User: A lone phenylalanine lies among the strand residues of a site on the CinA C-terminal domain-containing protein from Chloroflexineae. How does this minibinder meet that site?

Target: MIPSDLAERITAIHAAPHRLVLAFAGAGSVGLAWLHAIAGSSRTVLEAIDAYSTRSRLSLTGDLNAPAVSAETAQAMAAWAYRRAQALCDGEWPLLGVGLTAAIITDRERRGADHAFLAISSATGIETGHLTLNRAGQHRLDQEIQISRWLIDEIARACGIPS

Starting binder: QLVLLDFDFDDDDDDDDDDEEFLRKAGVVIYKDETNPNVVRLKVPPDSPSIKRAFAIFEKFLRKLRRQ

Expert: All structures and binding effects here are inferred by computation, not observed. The binder's second strand pairs with the target through backbone hydrogen bonds from Val40, Leu42 and Val44 to target His130, Thr128 and Ile126. Its second helix covers target Ala71, Glu72 and that phenylalanine, Phe117. Every mutation is in the binder and is made on the running best, initially the starting design.

User: What do Pro46→Ser, Glu59→Trp and Leu62→Ser do?

Expert: Pro46 rests on target Thr124 and Gly125, Glu59 hydrogen-bonds to the Ala71 backbone, and Leu62 covers Phe117 and His130. The design ranks about level, so the start stays. Ser46 gains a backbone bond to target Thr124 and Ser62 bonds to His130, while Trp59 spreads over His115, Phe117 and His130, perhaps compensating for the leucine.

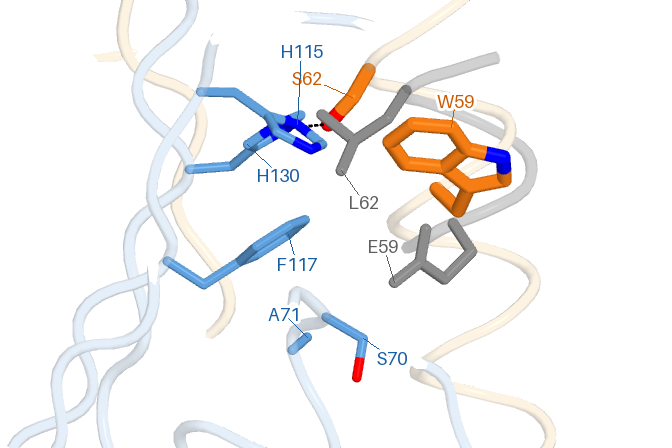
Glu59→Trp and Leu62→Ser, with old side chains gray, new ones orange, and target Ala71, His115, Phe117 and His130 blue. These views use one predicted model apiece and draw its polar contacts as dashes; only those that persist from model to model count as bonds in the text.

User: And Leu42→Met?

Expert: Leu42 pairs its backbone with target Thr128. The mutation is predicted to be advantageous, and this design becomes the running best. Met42 makes the same bond, so the contacts leave the gain unexplained.

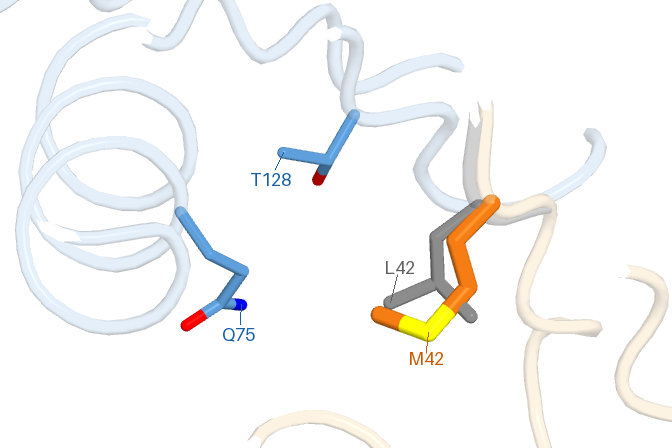
Leu42→Met beside target Gln75 and Thr128.

User: What about Arg41→His, Pro46→Ala and Phe55→Ala?

Expert: Arg41 touches target Glu127 and forms a salt bridge with Glu154, but also lies against the positive Arg157. Pro46 meets target Thr124 and Gly125, and Phe55 meets Ala71, Glu72 and Gln75. This design ranks higher, and all three mutations are carried forward. His41 hydrogen-bonds to target Arg157, Ala46 adds a backbone bond to Thr124, and Ala55 still touches Ala71 and Glu72. Binder Lys52 trades its salt bridge with Glu72 for simple contact. Less charge repulsion and longer backbone pairing may help, but no mutation can be credited alone.

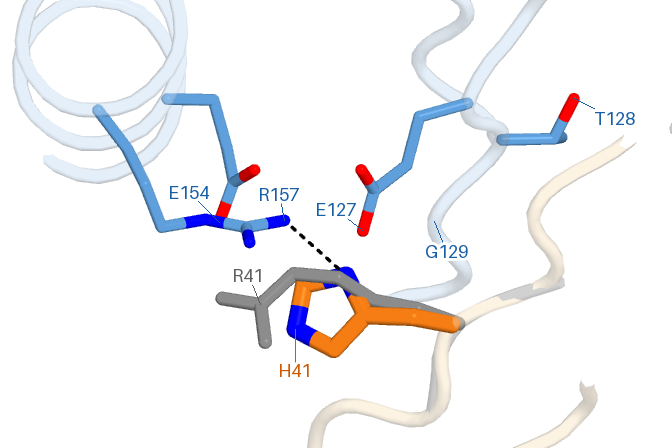
Arg41→His with target Glu127, Glu154 and Arg157.

User: How do Pro45→Ile, Ala46→Lys and Glu59→Pro fare?

Expert: Pro45 grazes target Thr124 and Gly125, Ala46 bonds to Thr124, and Glu59 touches Ser70 and Phe117 while bonding to Ala71. The set is predicted to be severely damaging and is dropped. None of the new residues holds a lasting contact. Proline probably disturbs the helix at 59, though the lost bond at 46 may contribute.

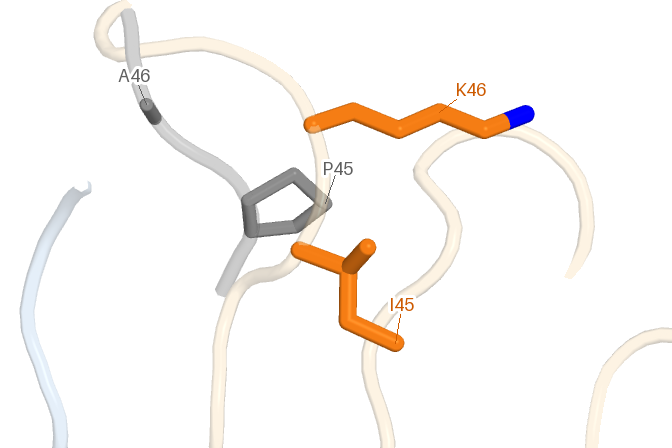
Ala46→Lys and Pro45→Ile, with the old binder laid onto the new pose and no target residue near enough to draw.

User: What happens with Met42→Asn, Ala55→Gly and Phe58→Trp?

Expert: Met42 pairs with target Thr128, Ala55 sits against Ala71 and Glu72, and Phe58 lies on Phe117 and His130. The design ranks far lower. Asn42 keeps the pairing, Gly55 loses contact, and Trp58 additionally reaches target Ala71, Thr128 and Gly129. Wider contact need not mean better fit: the larger ring may crowd the site, glycine may loosen the helix, and asparagine generally suits strands poorly.

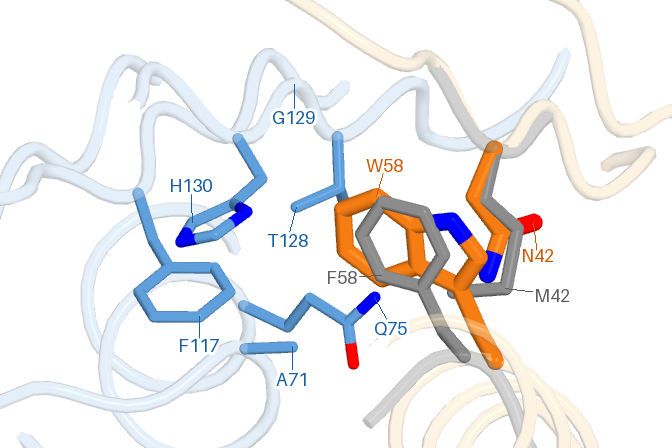
Phe58→Trp and Met42→Asn with target Ala71, Phe117, Thr128 and His130.

User: And Lys43→Arg alone?

Expert: Lys43 only brushes target Ile126 and Glu127. The mutation is predicted to be tolerated, without displacing the running best. Arg43 forms a salt bridge with Glu127, perhaps worth little because water competes for such charges.

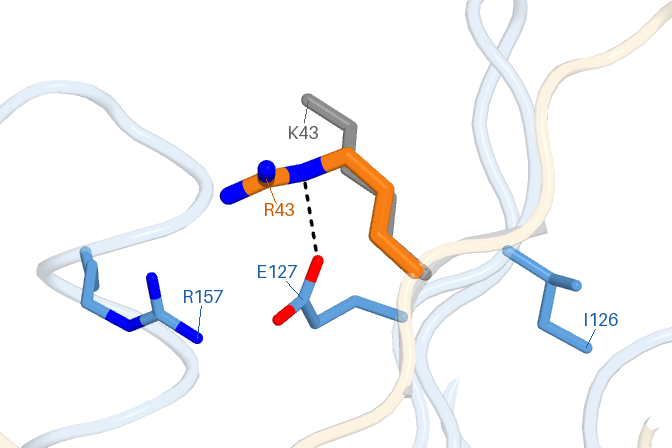
Lys43→Arg near target Ile126, Glu127 and Arg157.

User: What if Lys43→Arg comes with Leu5→Ile and His41→Tyr?

Expert: Lys43 has that same light contact, Leu5 has no stable partner on the target, and His41 bonds to target Arg157. The ranking is essentially unchanged, and nothing is kept. Tyr41 touches target Gly129 and hydrogen-bonds to Trp150 and Glu154, plausibly an even exchange for histidine's bond. Ile5 stays uninvolved, and Arg43 makes no salt bridge here.

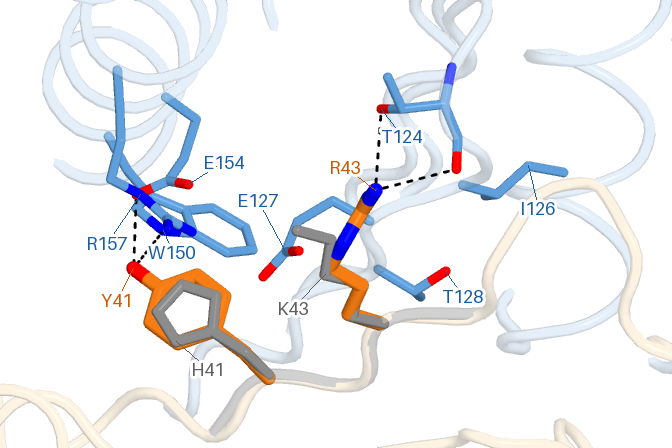
His41→Tyr and Lys43→Arg with target Glu127, Trp150, Glu154 and Arg157.

User: How about Asp17→Glu, Met42→Ile and Ala46→Pro?

Expert: Asp17 is outside the interface, while Met42 and Ala46 make backbone bonds to target Thr128 and Thr124. This design ranks alongside the running best, which stays. Ile42 keeps its bond and leans on Thr128, suggesting that another hydrophobic side chain can serve. Pro46 touches Thr124 and Gly125 without the backbone bond, which therefore looks dispensable.

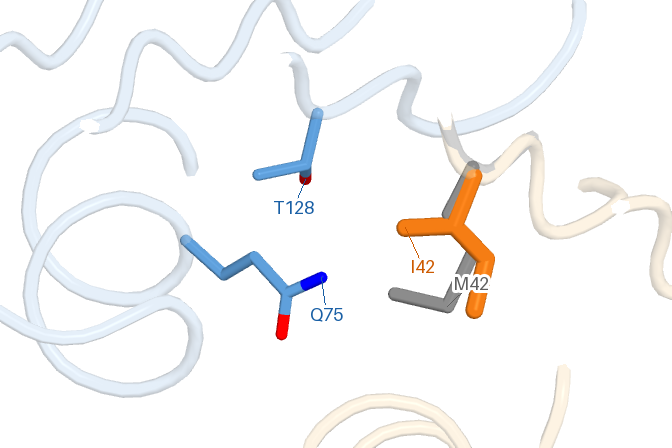
Met42→Ile beside target Gln75 and Thr128.

User: And Ala46→Pro with Pro49→Thr and Ile51→Leu?

Expert: Ala46 bonds to target Thr124, Pro49 has no regular contact, and Ile51 touches Gln75. The combination is predicted to be neutral and is not adopted. Leu51 retains Gln75, Thr49 stays free, and Pro46 again gives up the backbone bond. A new hydrogen bond from binder Lys43 to Thr124 may offset that.

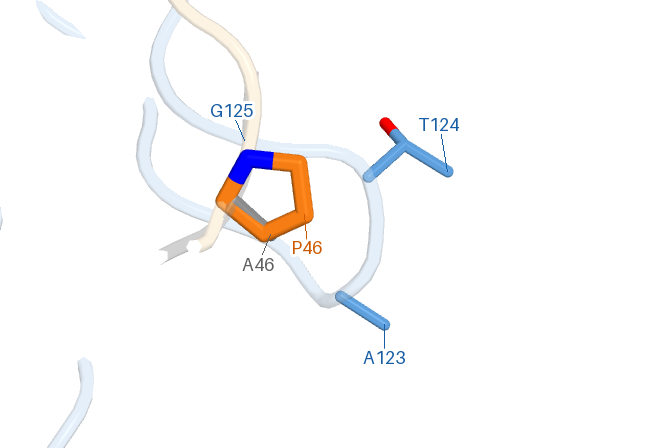
Ala46→Pro with target Ala123, Thr124 and Gly125.

User: What comes of Val39→Ala, Val40→Pro and Glu59→Asn?

Expert: Val39 nestles against target Leu131 and Trp150, Val40 pairs with His130, and Glu59 meets Ser70, Ala71 and Phe117. The design underperforms badly in silico. Ala39 and Pro40 keep the same partners, Asn59 bonds to target Glu72 instead, and binder His41 loses its bond to Arg157. Proline cannot donate a backbone hydrogen bond and may strain the strand, while alanine offers less hydrophobic surface, but their effects cannot be separated.

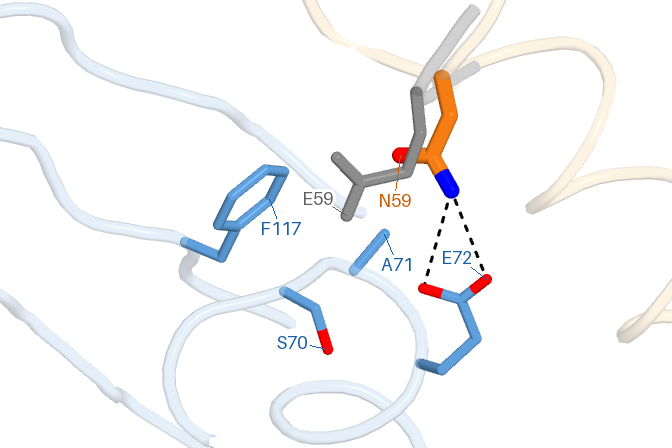
Glu59→Asn among target Ser70, Ala71, Glu72 and Phe117.

User: What about Met42→Lys, Val44→Arg and Pro45→Asp?

Expert: Met42 and Val44 pair with target Thr128 and Ile126, and Pro45 skims Thr124 and Gly125. Together the mutations are predicted to diminish binding sharply. The backbone bonds survive and Arg44 lies against Ile126, but binder Ile51 loses target Gln75 and Ala55 loses Ala71. Charges along this strand may unsettle how the helix sits.

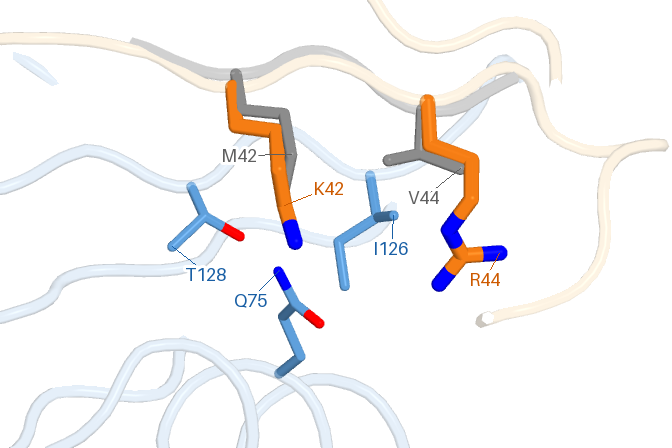
Met42→Lys and Val44→Arg with target Gln75, Ile126 and Thr128.

User: And Ala55→Gln, Phe58→Met and Leu62→Ala?

Expert: Ala55 touches target Ala71 and Glu72, while Phe58 and Leu62 share Phe117 and His130. This design ranks far below the running best. Gln55 bonds to the backbone of Ala71 and Glu72, but binder Glu59 loses its hold on Ser70 and Ala71. Met58 keeps the ring's partners, whereas Ala62 falls short of them. Thinner cover over the target's rings is a plausible cause.

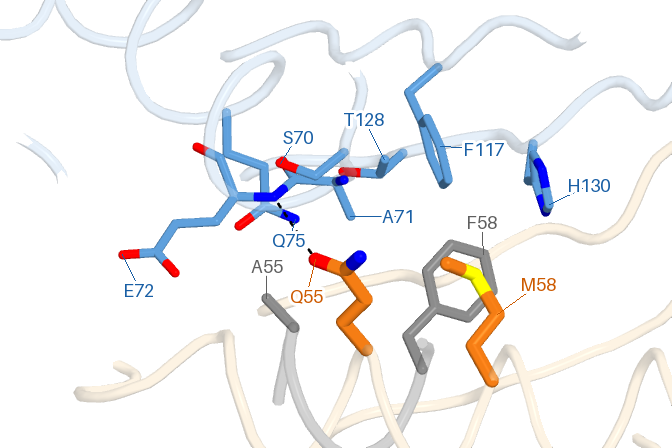
Ala55→Gln and Phe58→Met with target Ala71, Glu72, Phe117 and His130.

User: How do Lys43→Arg, Ala46→Thr and Lys52→Thr compare?

Expert: Lys43 lightly meets target Ile126 and Glu127, Ala46 bonds to Thr124, and Lys52 rests on Glu72. They are predicted to be tolerated, and the running best stands. Thr46 hydrogen-bonds to the target backbone from Ala123 to Gly125. Arg43 forms a salt bridge with Glu127 but approaches the like-charged Arg157, and Thr52 hardly reaches Glu72, so gains and losses may cancel.

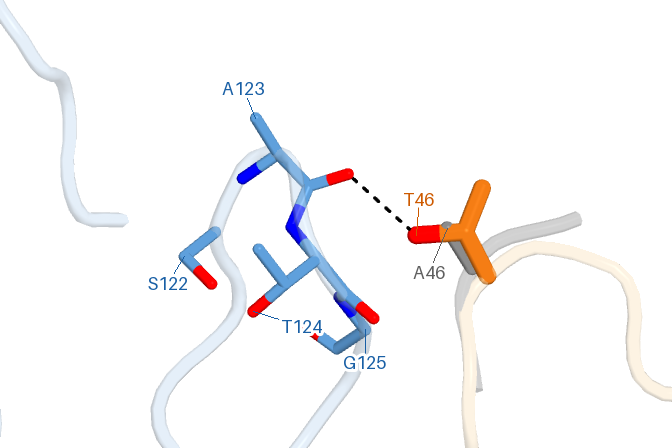
Ala46→Thr beside target Ser122, Ala123, Thr124 and Gly125.

User: What does Glu20→Ala do?

Expert: Glu20, in the first helix, has no persistent target contact. The design ranks about the same and is set aside. Ala20 has none either, which probably explains the indifference.

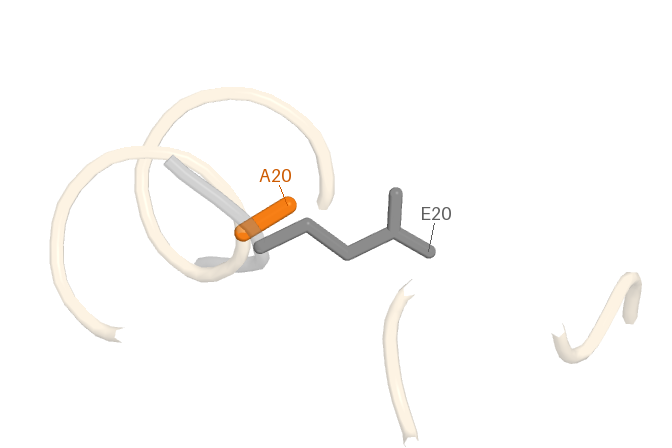
Glu20→Ala, with no target residue close enough to show.

User: And Asp17→Glu by itself?

Expert: Asp17 sits in that same helix, off the interface. Predicted binding hardly moves, so aspartate stays. Glu17 preserves the charge and likewise does not engage the target.

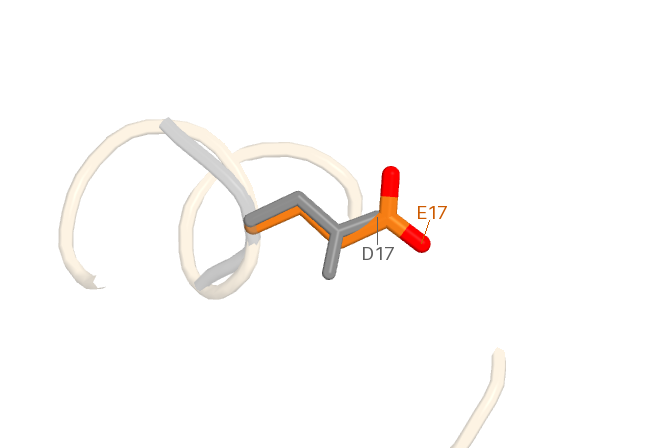
Asp17→Glu, with no target residue within drawing range.

User: What about Ile51→Leu alone?

Expert: Ile51, in the second helix, touches target Gln75. The swap performs comparably in silico and is not retained. Leu51 also reaches target Ile126, but either hydrophobic shape seems adequate.

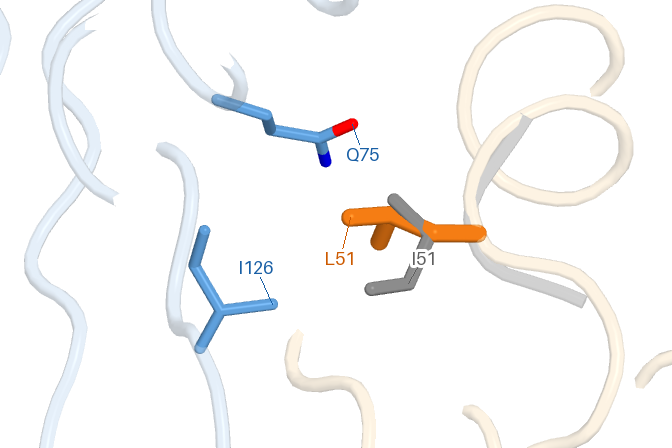
Ile51→Leu with target Gln75 and Ile126.

User: And Ile51→Leu together with Glu59→Arg and Arg66→Glu?

Expert: Ile51 meets target Gln75, Glu59 meets Ser70, Ala71 and Phe117, and Arg66 has no settled partner. The design ranks level, leaving the running best in place. Leu51 again adds Ile126, Glu66 stays free, and Arg59 forms a salt bridge with target Glu72, possibly replacing what glutamate supplies.

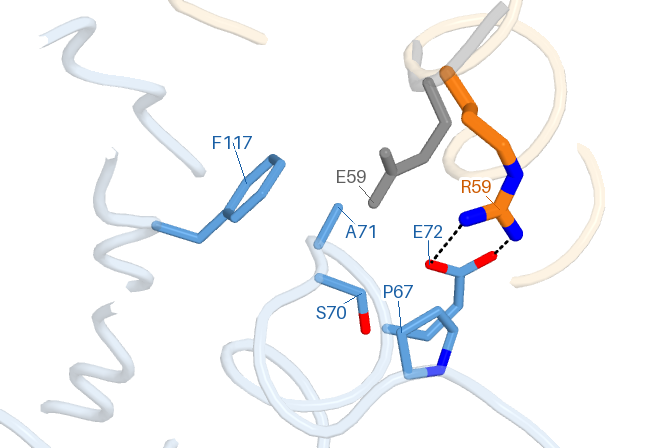
Glu59→Arg near target Ser70, Ala71, Glu72 and Phe117.

User: What do Val44→Thr, Pro45→Asp and Phe58→Arg do?

Expert: Val44 pairs with target Ile126, Pro45 grazes Thr124 and Gly125, and Phe58 covers Phe117 and His130. The set is predicted to be highly damaging. The binder cannot be placed reliably on the target, so there are no new contacts to interpret. Putting a charge against the target's rings is a reasonable suspect, though the strand mutations may share the blame.

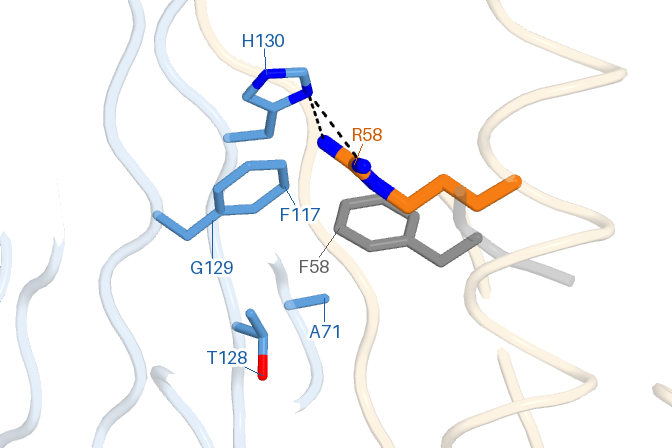
Phe58→Arg with target Ala71, Phe117, Thr128 and His130.

User: Which design is best overall?

Expert: The one carrying Leu42→Met, Arg41→His, Pro46→Ala and Phe55→Ala. It ranks far higher than the start, and its interface is predicted with confidence.

Final binder: QLVLLDFDFDDDDDDDDDDEEFLRKAGVVIYKDETNPNVVHMKVPADSPSIKRAAAIFEKFLRKLRRQ

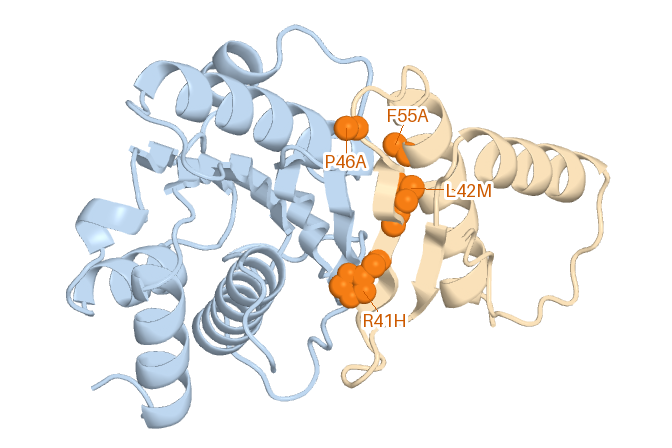
The whole final complex, with the target pale blue, the binder pale orange and side chains that differ from the start as orange spheres.

User: What does this target want from a binder?

Expert: The predictions favor backbone pairing from binder positions 38, 40, 42 and 44 to target Thr132, His130, Thr128 and Ile126, with Val39 against Leu131 and Trp150. Position 42 suits a hydrophobic residue: methionine gives the only gain traceable to one mutation, and isoleucine appears acceptable. At 41, an uncharged hydrogen-bonding ring, histidine or tyrosine, fits near target Glu154 and Arg157.

On the binder's helix, they favor Phe58 and Leu62 over target Phe117 and His130, alanine at 55, and isoleucine or leucine at 51. Positions 46 and 59 accept varied side chains, and an extra salt bridge at 43 brings no predicted benefit.

They argue against proline at 40 or 59, glycine at 55, polar or charged residues at 42 and 44, and replacing Pro45 or Phe58. Each of those warnings comes from designs with several mutations, so the individual costs remain uncertain.